User: What surface does this minibinder cover on its target, an Hpt domain-containing protein from Desulfovibrio?

Target sequence: MSAAVRVDPSLAGILPRYLEICRAESAALLEAALNRDLESTRLLGHRLKGSGASYGLAEISRLGGEAEAASLAGDRARVLALSGELARYLENLDVICGEDACKS

Starting binder: MKEFLLELEVNGVIYTQTVTVDDENEKSYDKIKEAFLKLIKEDKDAFISNLLLAREEGYPPSETVKLLAKMHGIKARQIN

This is the structural model for those sequences.
Amino acid sequence: MSAAVRVDPSLAGILPRYLEICRAESAALLEAALNRDLESTRLLGHRLKGSGASYGLAEISRLGGEAEAASLAGDRARVLALSGELARYLENLDVICGEDACKS
Amino acid sequence: MKEFLLELEVNGVIYTQTVTVDDENEKSYDKIKEAFLKLIKEDKDAFISNLLLAREEGYPPSETVKLLAKMHGIKARQIN
């Protein structure tokens, strides 16, 4: 089920830390949604939307944007679903830097 | 001191900035921020986050310029 995503090799040094931050923000998104804190889910969604593209990880930006929109609409159930989708994406993500997998 | 010409093309129009950095001077990161934010019109929060992350991970100012340019679709060329 994993999809390989190709990123510029120059990102290899910074990408692991970014993904660690994304995993933390995914968990925060779930927690905020469980607490009915849709202001926090909006902010977290906005941050994920804005950051994913700069790493070539468009799916993170898509999920973040949808979480932001769902938050603005008051749709907590959708935010919960999106947080699960983001967590699964990050768990199954296989990043390739150039021709080889990004390894630290 | 290293000097970079930054170029961003938007709809056929080229916008430029220059930035001079000293890899031994932490204030160079402020210069990087100022120069890039004059070119970047969208996703400024993402840029600032990427700058801080590069600094946290130990990228010196000159490597930070190259990294951020790549990440944000800006062409960076050292001119000295």
């Amino acid at each position: 089920m994993s999809a390989a995503v190709r990123v510029d090799p120059s990102l290899a040094g910074i990408l692991p830390r970014y993904l660690e931050i994304c995993r933390a923000e995914s968990a925060a998104l779930l927690e905020a949604a469980l607490n009915r804190d849709l202001e926090s889910t909006r902010l977290l969604g906005h941050r994920l939307k804005g950051s994913g593209a700069s790493y070539g990880l468009a799916e993170i930006s898509r999920l973040g944007g949808e979480a932001e929109a769902a938050s603005l609409a008051g749709d907590r159930a959708r935010v919960l679903a999106l947080s699960g989708e983001l967590a699964r994406y990050l768990e199954n993500l296989d990043v390739i830097c150039g021709e080889d997998a990004c390894k630290s | 001191m290293k000097e970079f010409l930054l170029e961003l093309e938007v709809n056929g129009v080229i916008y430029t900035q220059t930035v001079t950095v000293d890899d031994e001077n932490e204030k160079s990161y402020d210069k990087i921020k100022e120069a890039f934010l004059k070119l970047i019109k969208e996703d400024k929060d993402a840029f600032i986050s990427n700058l801080l992350l590069a600094r946290e991970e130990g990228y010196p100012p000159s490597e930070t310029v190259k990294l951020l340019a790549k990440m944000h679709g800006i062409k960076a060329r050292q001119i000295n």

Model: The binder's second and third helices cover a mostly helical patch, where target Leu11, Ile14, Tyr18, Ile21 and Tyr55 offer nonpolar surface alongside the polar Asp8, Arg17 and Ser54. All structures and binding effects here are computed predictions, not experimental measurements.

User: The first step mutates the binder with N50L, Y59N and K70Q. Asn50 hydrogen-bonds to target Ser54 and Tyr55, Tyr59 to the backbone of target Ile14, and Lys70 forms a salt bridge with target Asp8. Any binding penalty?

Model: Yes, a large predicted penalty, with no reliable placement on the target. Leucine's side chain cannot hydrogen-bond and glutamine lacks lysine's charge, so lost polar contacts may contribute. The starting binder remains the parent sequence, the best so far, on which the next step builds.

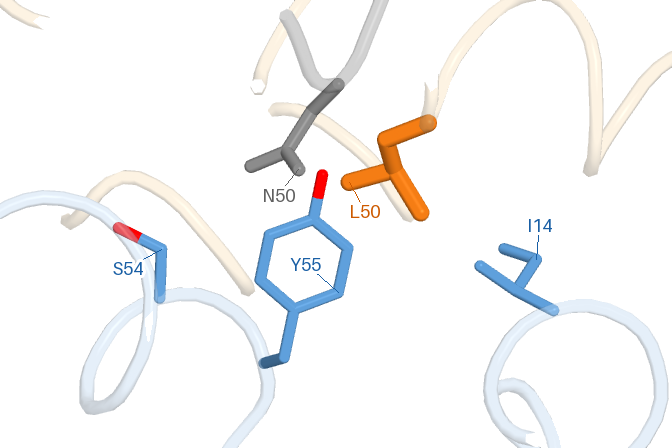
Binder mutation N50L, with the old side chain gray, the new one orange, and target Ile14, Ser54 and Tyr55 blue. Only one of the repeated predictions is pictured each time, with dashes for its possible hydrogen bonds; the text goes by what most predictions agree on, which may be fewer bonds.

User: Next come N50H, E57N and E63K. Asn50 bonds to target Ser54 and Tyr55, Glu57 rests against target Arg17, and Glu63 has no steady partner. Describe the binding consequence.

Model: Improvement, as modelled. His50 keeps a hydrogen bond to target Tyr55 and lies against both it and Tyr18, Asn57 meets target Gly13 and Ile14, and Lys63 hydrogen-bonds to target Ser10. The binder shifts, linking its Asp43 and Asp45 to target His46 and Arg47, while losing the Glu56 salt bridge to target Arg17 and some contacts with target Ile14. Histidine's ring plausibly suits the two tyrosines, though no mutation can take sole credit. All three enter the parent sequence.

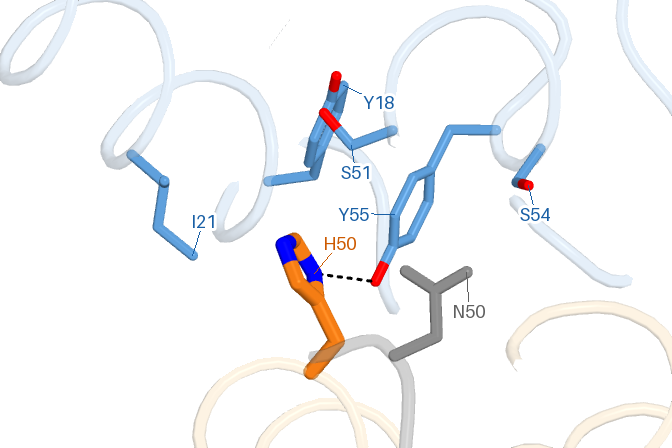
Binder mutation N50H with target Tyr18, Ser54 and Tyr55.

User: Binder Asp43, in a loop, hydrogen-bonds to target His46, Glu56 now lacks a partner, and Leu67 in the third helix touches target Tyr55. Are D43L, E56A and L67M tolerated without loss of affinity?

Model: No, predicted affinity falls sharply, and no dependable bound arrangement emerges. Losing the aspartate's hydrogen bond may matter, as may exchanging leucine for the more flexible methionine.

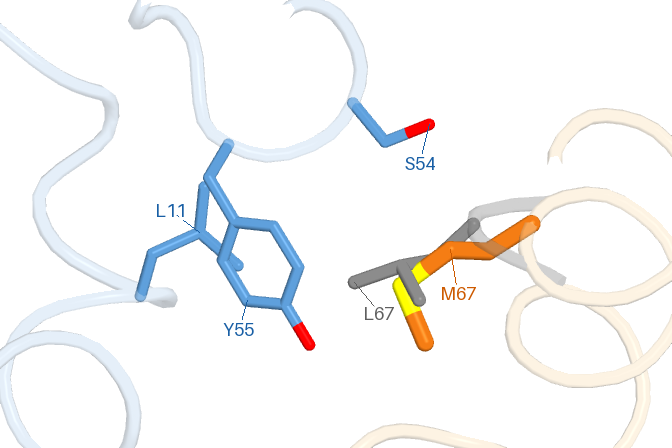
Binder mutation L67M with target Leu11, Ser54 and Tyr55.

User: Take D45H, N57D and L67I. Asp45 pairs with target Arg47, Asn57 touches target Gly13 and Ile14, and Leu67 meets target Tyr55. Is this variant predicted to bind less well than the parent sequence?

Model: Yes, much weaker binding is predicted. The new contacts are uncertain, but the step removes a salt-bridging acid and may put a charge against nonpolar surface, where shedding water is costly.

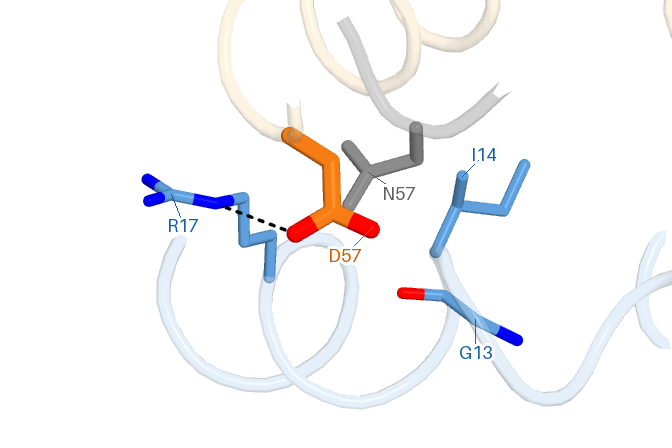
Binder mutation N57D with target Gly13, Ile14 and Arg17.

User: Binder Leu53 nestles among target Ile14, Arg17, Tyr18 and Tyr55, Asn57 adjoins target Gly13, and Met71 lies against target Ser51 and Tyr55. Evaluate L53W, N57D and M71V: better binder, worse or equivalent?

Model: A far worse binder in the prediction, with no convincing fit. Tryptophan may crowd the leucine's site, while valine lacks methionine's reach.

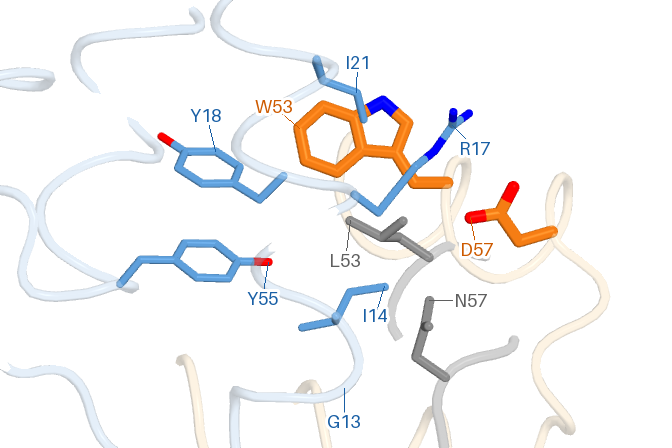
Binder mutations L53W and N57D with target Gly13, Ile14, Arg17 and Tyr18.

User: Any penalty from L53I, E56P and L67Y? Binder Leu53 and Leu67 both touch target Tyr55, while Glu56 makes no lasting contact.

Model: Yes, a heavy computed penalty, and the binder's position is unresolved. Proline lacks the backbone hydrogen that a helix uses for bonding, so it could distort the second helix even from a position without target contacts.

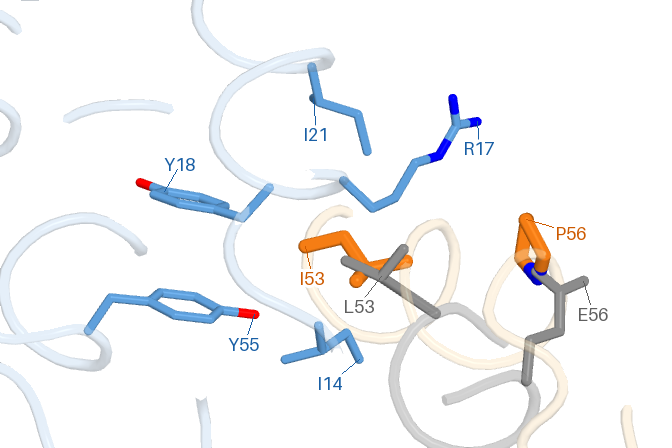
Binder mutations L53I and E56P with target Ile14, Arg17 and Tyr18.

User: Now D43H, D45N and A54L. The binder's two aspartates engage target His46 and Arg47, and Ala54 just grazes target Ile14. What is the consequence?

Model: Decline, predicted to be steep. No trustworthy complex forms in the model. Removing two negative charges near target Arg47 could weaken attraction, though the leucine's effect cannot be separated from theirs.

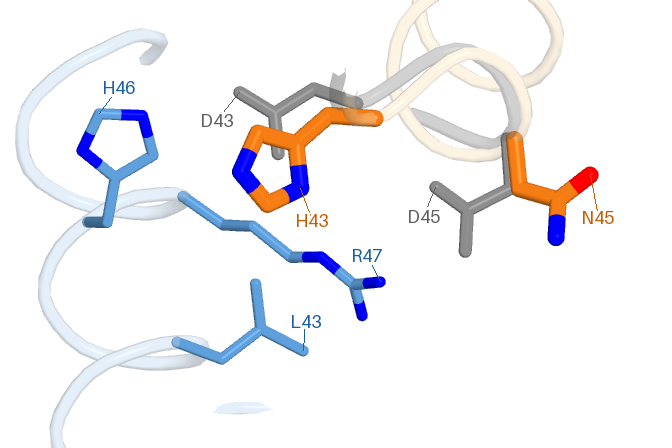
Binder mutations D43H and D45N, overlaid on the parent sequence's pose, with target Leu43, His46 and Arg47.

User: Binder Leu53 sits against target Ile14 and Tyr18, Glu56 is unpartnered, and Leu67 contacts target Ser54 and Tyr55. Are L53Y, E56M and L67F tolerated?

Model: No, much of the modelled affinity is lost, along with any clear docking position. Two aromatic rings may be too bulky where the leucines fit.

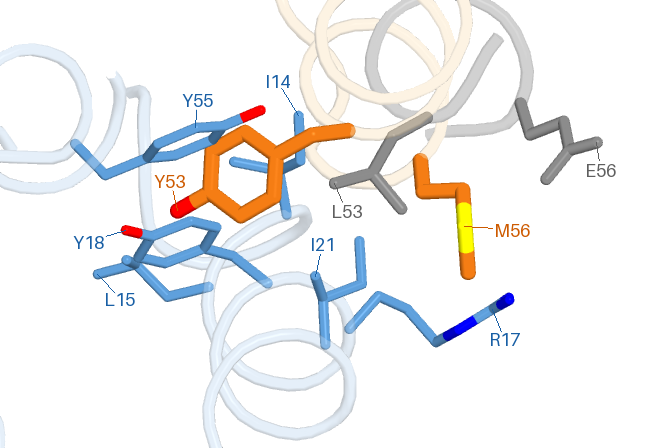
Binder mutations L53Y and E56M, overlaid on the parent sequence's pose, with target Ile14, Arg17 and Tyr18.

User: Consider Y59F, L67A and M71G. Binder Tyr59, in a loop, covers target Ser10 and Leu11, while Leu67 and Met71 lean on target Tyr55. Is the variant expected to bind less well?

Model: Yes, far weaker binding is expected, and contacts cannot be assigned reliably. Alanine and glycine strip nonpolar surface from the third helix, and glycine may also loosen it.

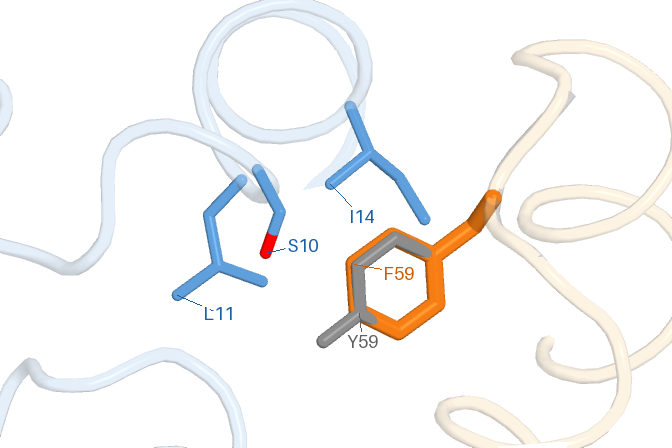
Binder mutation Y59F, overlaid on the parent sequence's pose, with target Ser10, Leu11 and Ile14.

User: How do L53R, L67E and K70Y rate: better, worse or equivalent? Both binder leucines contact target Tyr55, and Lys70 rests on target Ala53.

Model: Much worse, by prediction, without a settled binding mode. Placing charged groups on the target's nonpolar patch is a likely cost.

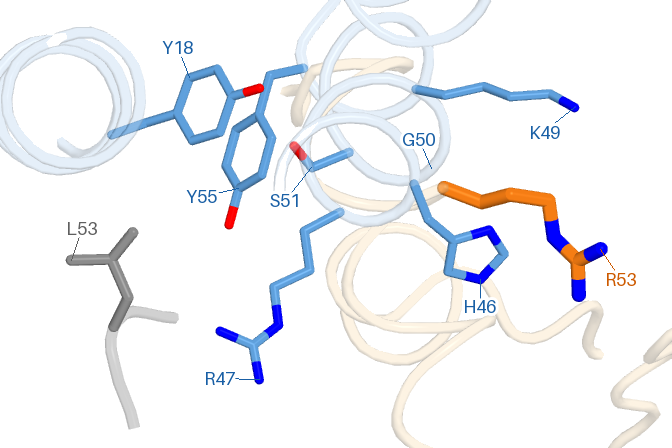
Binder mutation L53R, overlaid on the parent sequence's pose, with target Tyr18, Arg47 and Tyr55.

User: Is there a penalty for L53Y, L67V and M71N? All three original binder side chains gather around target Tyr55.

Model: Yes, a severe one is predicted, and the bound geometry is uncertain. Enlarging one side chain while shortening two, one of them to a polar amide, probably spoils their joint fit.

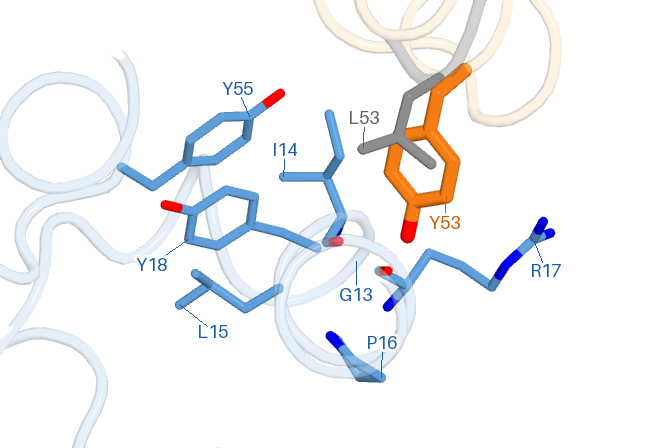
Binder mutation L53Y, overlaid on the parent sequence's pose, with target Ile14, Arg17, Tyr18 and Tyr55.

User: Next are A46S, S49E and A54L, in the binder's second helix. Ala46 and Ser49 have no steady contacts, and Ala54 brushes target Ile14. A verdict on the consequence?

Model: Improvement, and a large one in the prediction. Ser46 meets target Arg47, Glu49 lies against target Ile21, and Leu54 lightly touches target Leu11, Ile14 and Tyr55. Binder Glu42 gains a salt bridge to target Arg42 and contact with target Leu43. Meanwhile, binder Asp43, Asp45 and Leu53 lose their respective links to target His46, Arg47 and Tyr55.

Broader coverage may outweigh those losses and the possible repulsion of binder Glu49 and Glu42 by target Glu25 and Glu39, but the contacts do not fully explain so large a gain. All three mutations join the parent sequence.

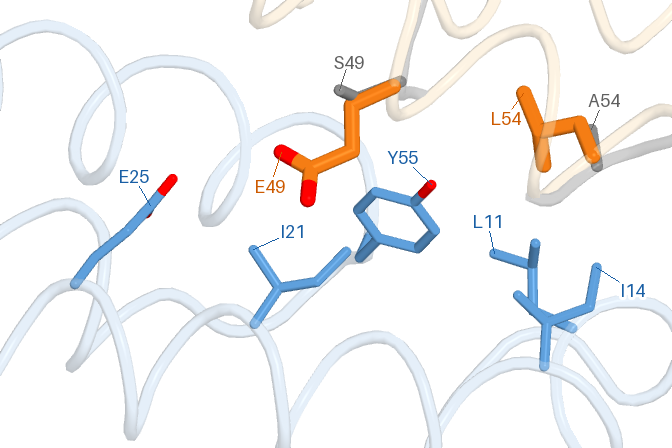
Binder mutations S49E and A54L with target Leu11, Ile14, Ile21, Glu25 and Tyr55.

User: Does affinity survive E49D, H50R and L54F? Glu49 touches target Ile21, His50 engages target Tyr18 and Tyr55, and Leu54 skims target Leu11, Ile14 and Tyr55.

Model: No, computed affinity drops greatly, leaving no credible pose. Aspartate has less reach, arginine cannot reproduce histidine's compact ring, and phenylalanine may crowd the interface; any of these could contribute.

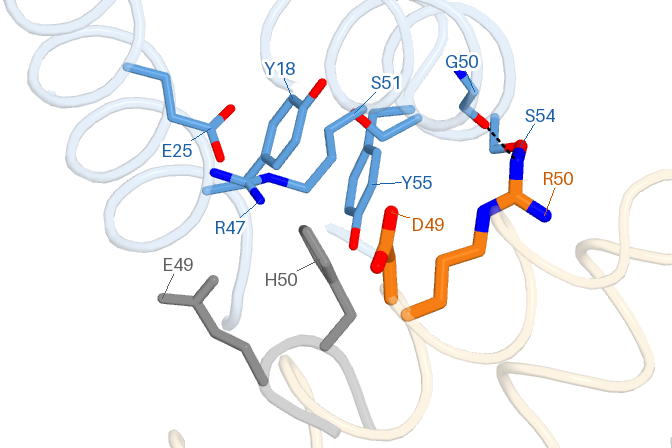
Binder mutations H50R and E49D with target Tyr18, Glu25 and Tyr55.

User: Binder Tyr59 covers target Ser10, Leu11 and Ile14, Lys63 grazes target Asp8 and Ser10, and Leu67 fits against target Leu11, Ser54 and Tyr55. Would one anticipate lower predicted affinity with Y59L, K63L and L67I?

Model: Yes, far weaker binding is predicted. Leu59 reaches only target Ile14, Leu63 has no steady partner, and Ile67 keeps just the backbone hydrogen bond with target Ser54. Binder Leu54 settles against target Tyr55, but that apparently cannot offset the packing lost around target Leu11.

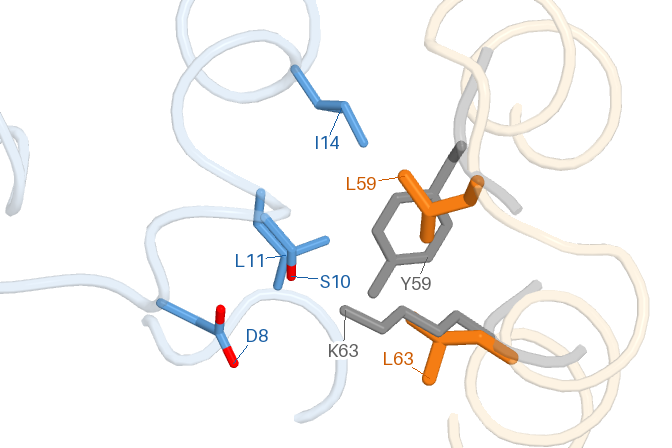
Binder mutations Y59L and K63L with target Asp8, Ser10, Leu11 and Ile14.

User: Evaluate N57Q, Y59I and M71A. Binder Asn57 and Tyr59 share target Ile14, and Met71 spans target Gly50, Ser51, Ser54 and Tyr55. Better, worse or equivalent?

Model: Worse by a wide predicted margin, with no secure placement. Alanine probably leaves the methionine's site unfilled, and isoleucine lacks tyrosine's broad face.

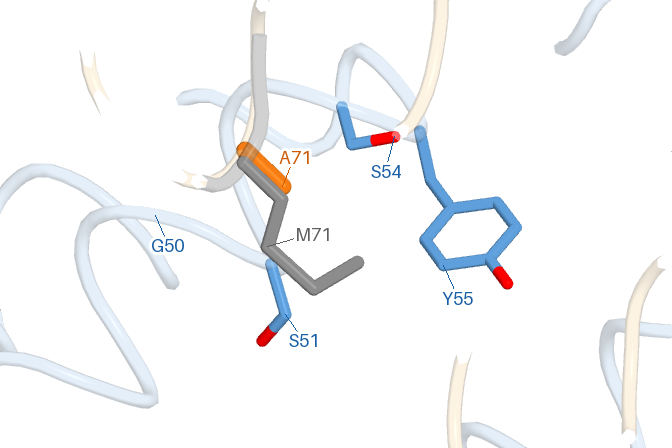
Binder mutation M71A with target Gly50, Ser51, Ser54 and Tyr55.

User: Any penalty from S46E, N57E and M71F? Ser46 touches target Arg47, Asn57 target Ile14, and Met71 the surface around target Ser51.

Model: Yes, a large one in the model, which cannot position the binder with confidence. Glutamate might seem a good partner for target Arg47, but a charge beside target Ile14 or a rigid ring replacing methionine could outweigh any benefit.

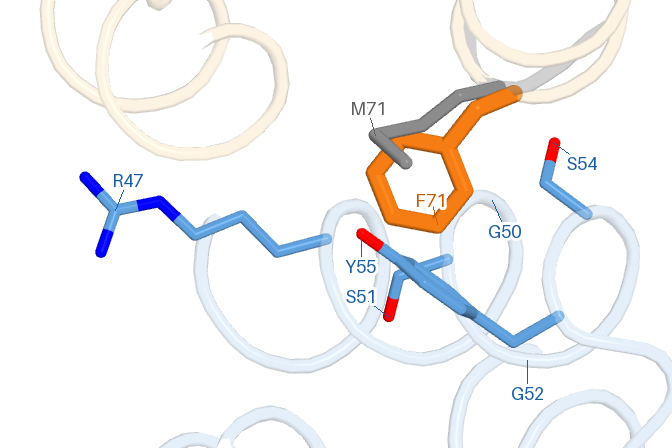
Binder mutation M71F, overlaid on the parent sequence's pose, with target Gly50, Ser51, Ser54 and Tyr55.

User: Which design is best overall, and what does this target want from a binder?

Model: The best carries A46S, S49E, N50H, A54L, E57N and E63K. It is predicted to bind far better than the starting binder, through a confidently modelled interface.

Final binder: MKEFLLELEVNGVIYTQTVTVDDENEKSYDKIKEAFLKLIKEDKDSFIEHLLLLRENGYPPSKTVKLLAKMHGIKARQIN

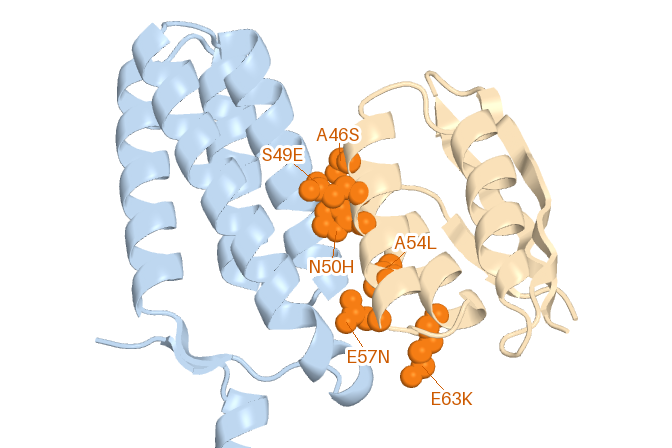
The whole final complex, with the target pale blue, the binder pale orange, and side chains that differ from the start as orange spheres.

The predictions favor a closely fitted, largely nonpolar center: binder Leu53 against target Ile14, Arg17 and Tyr18, binder Leu67 and Met71 around target Ser54 and Tyr55, and binder Tyr59 over target Ser10, Leu11 and Ile14. At binder position 50 they favor histidine, a small hydrogen-bonding ring beside the target's two tyrosines, and at 57 the neutral asparagine.

Toward the edge, the favored design has loop acids, Glu42 and Asp43, pairing with target Arg42 and Arg47. Binder Ser46, Glu49 and Leu54 help as a set, though Leu54 also appears in a step that fares badly.

The predictions argue against enlarging, shrinking or charging the central nonpolar side chains, removing acids near target Arg47, and putting proline or glycine in the contacting helices. Since every step combines mutations, these preferences are inferences from groups, and none is established for a single position.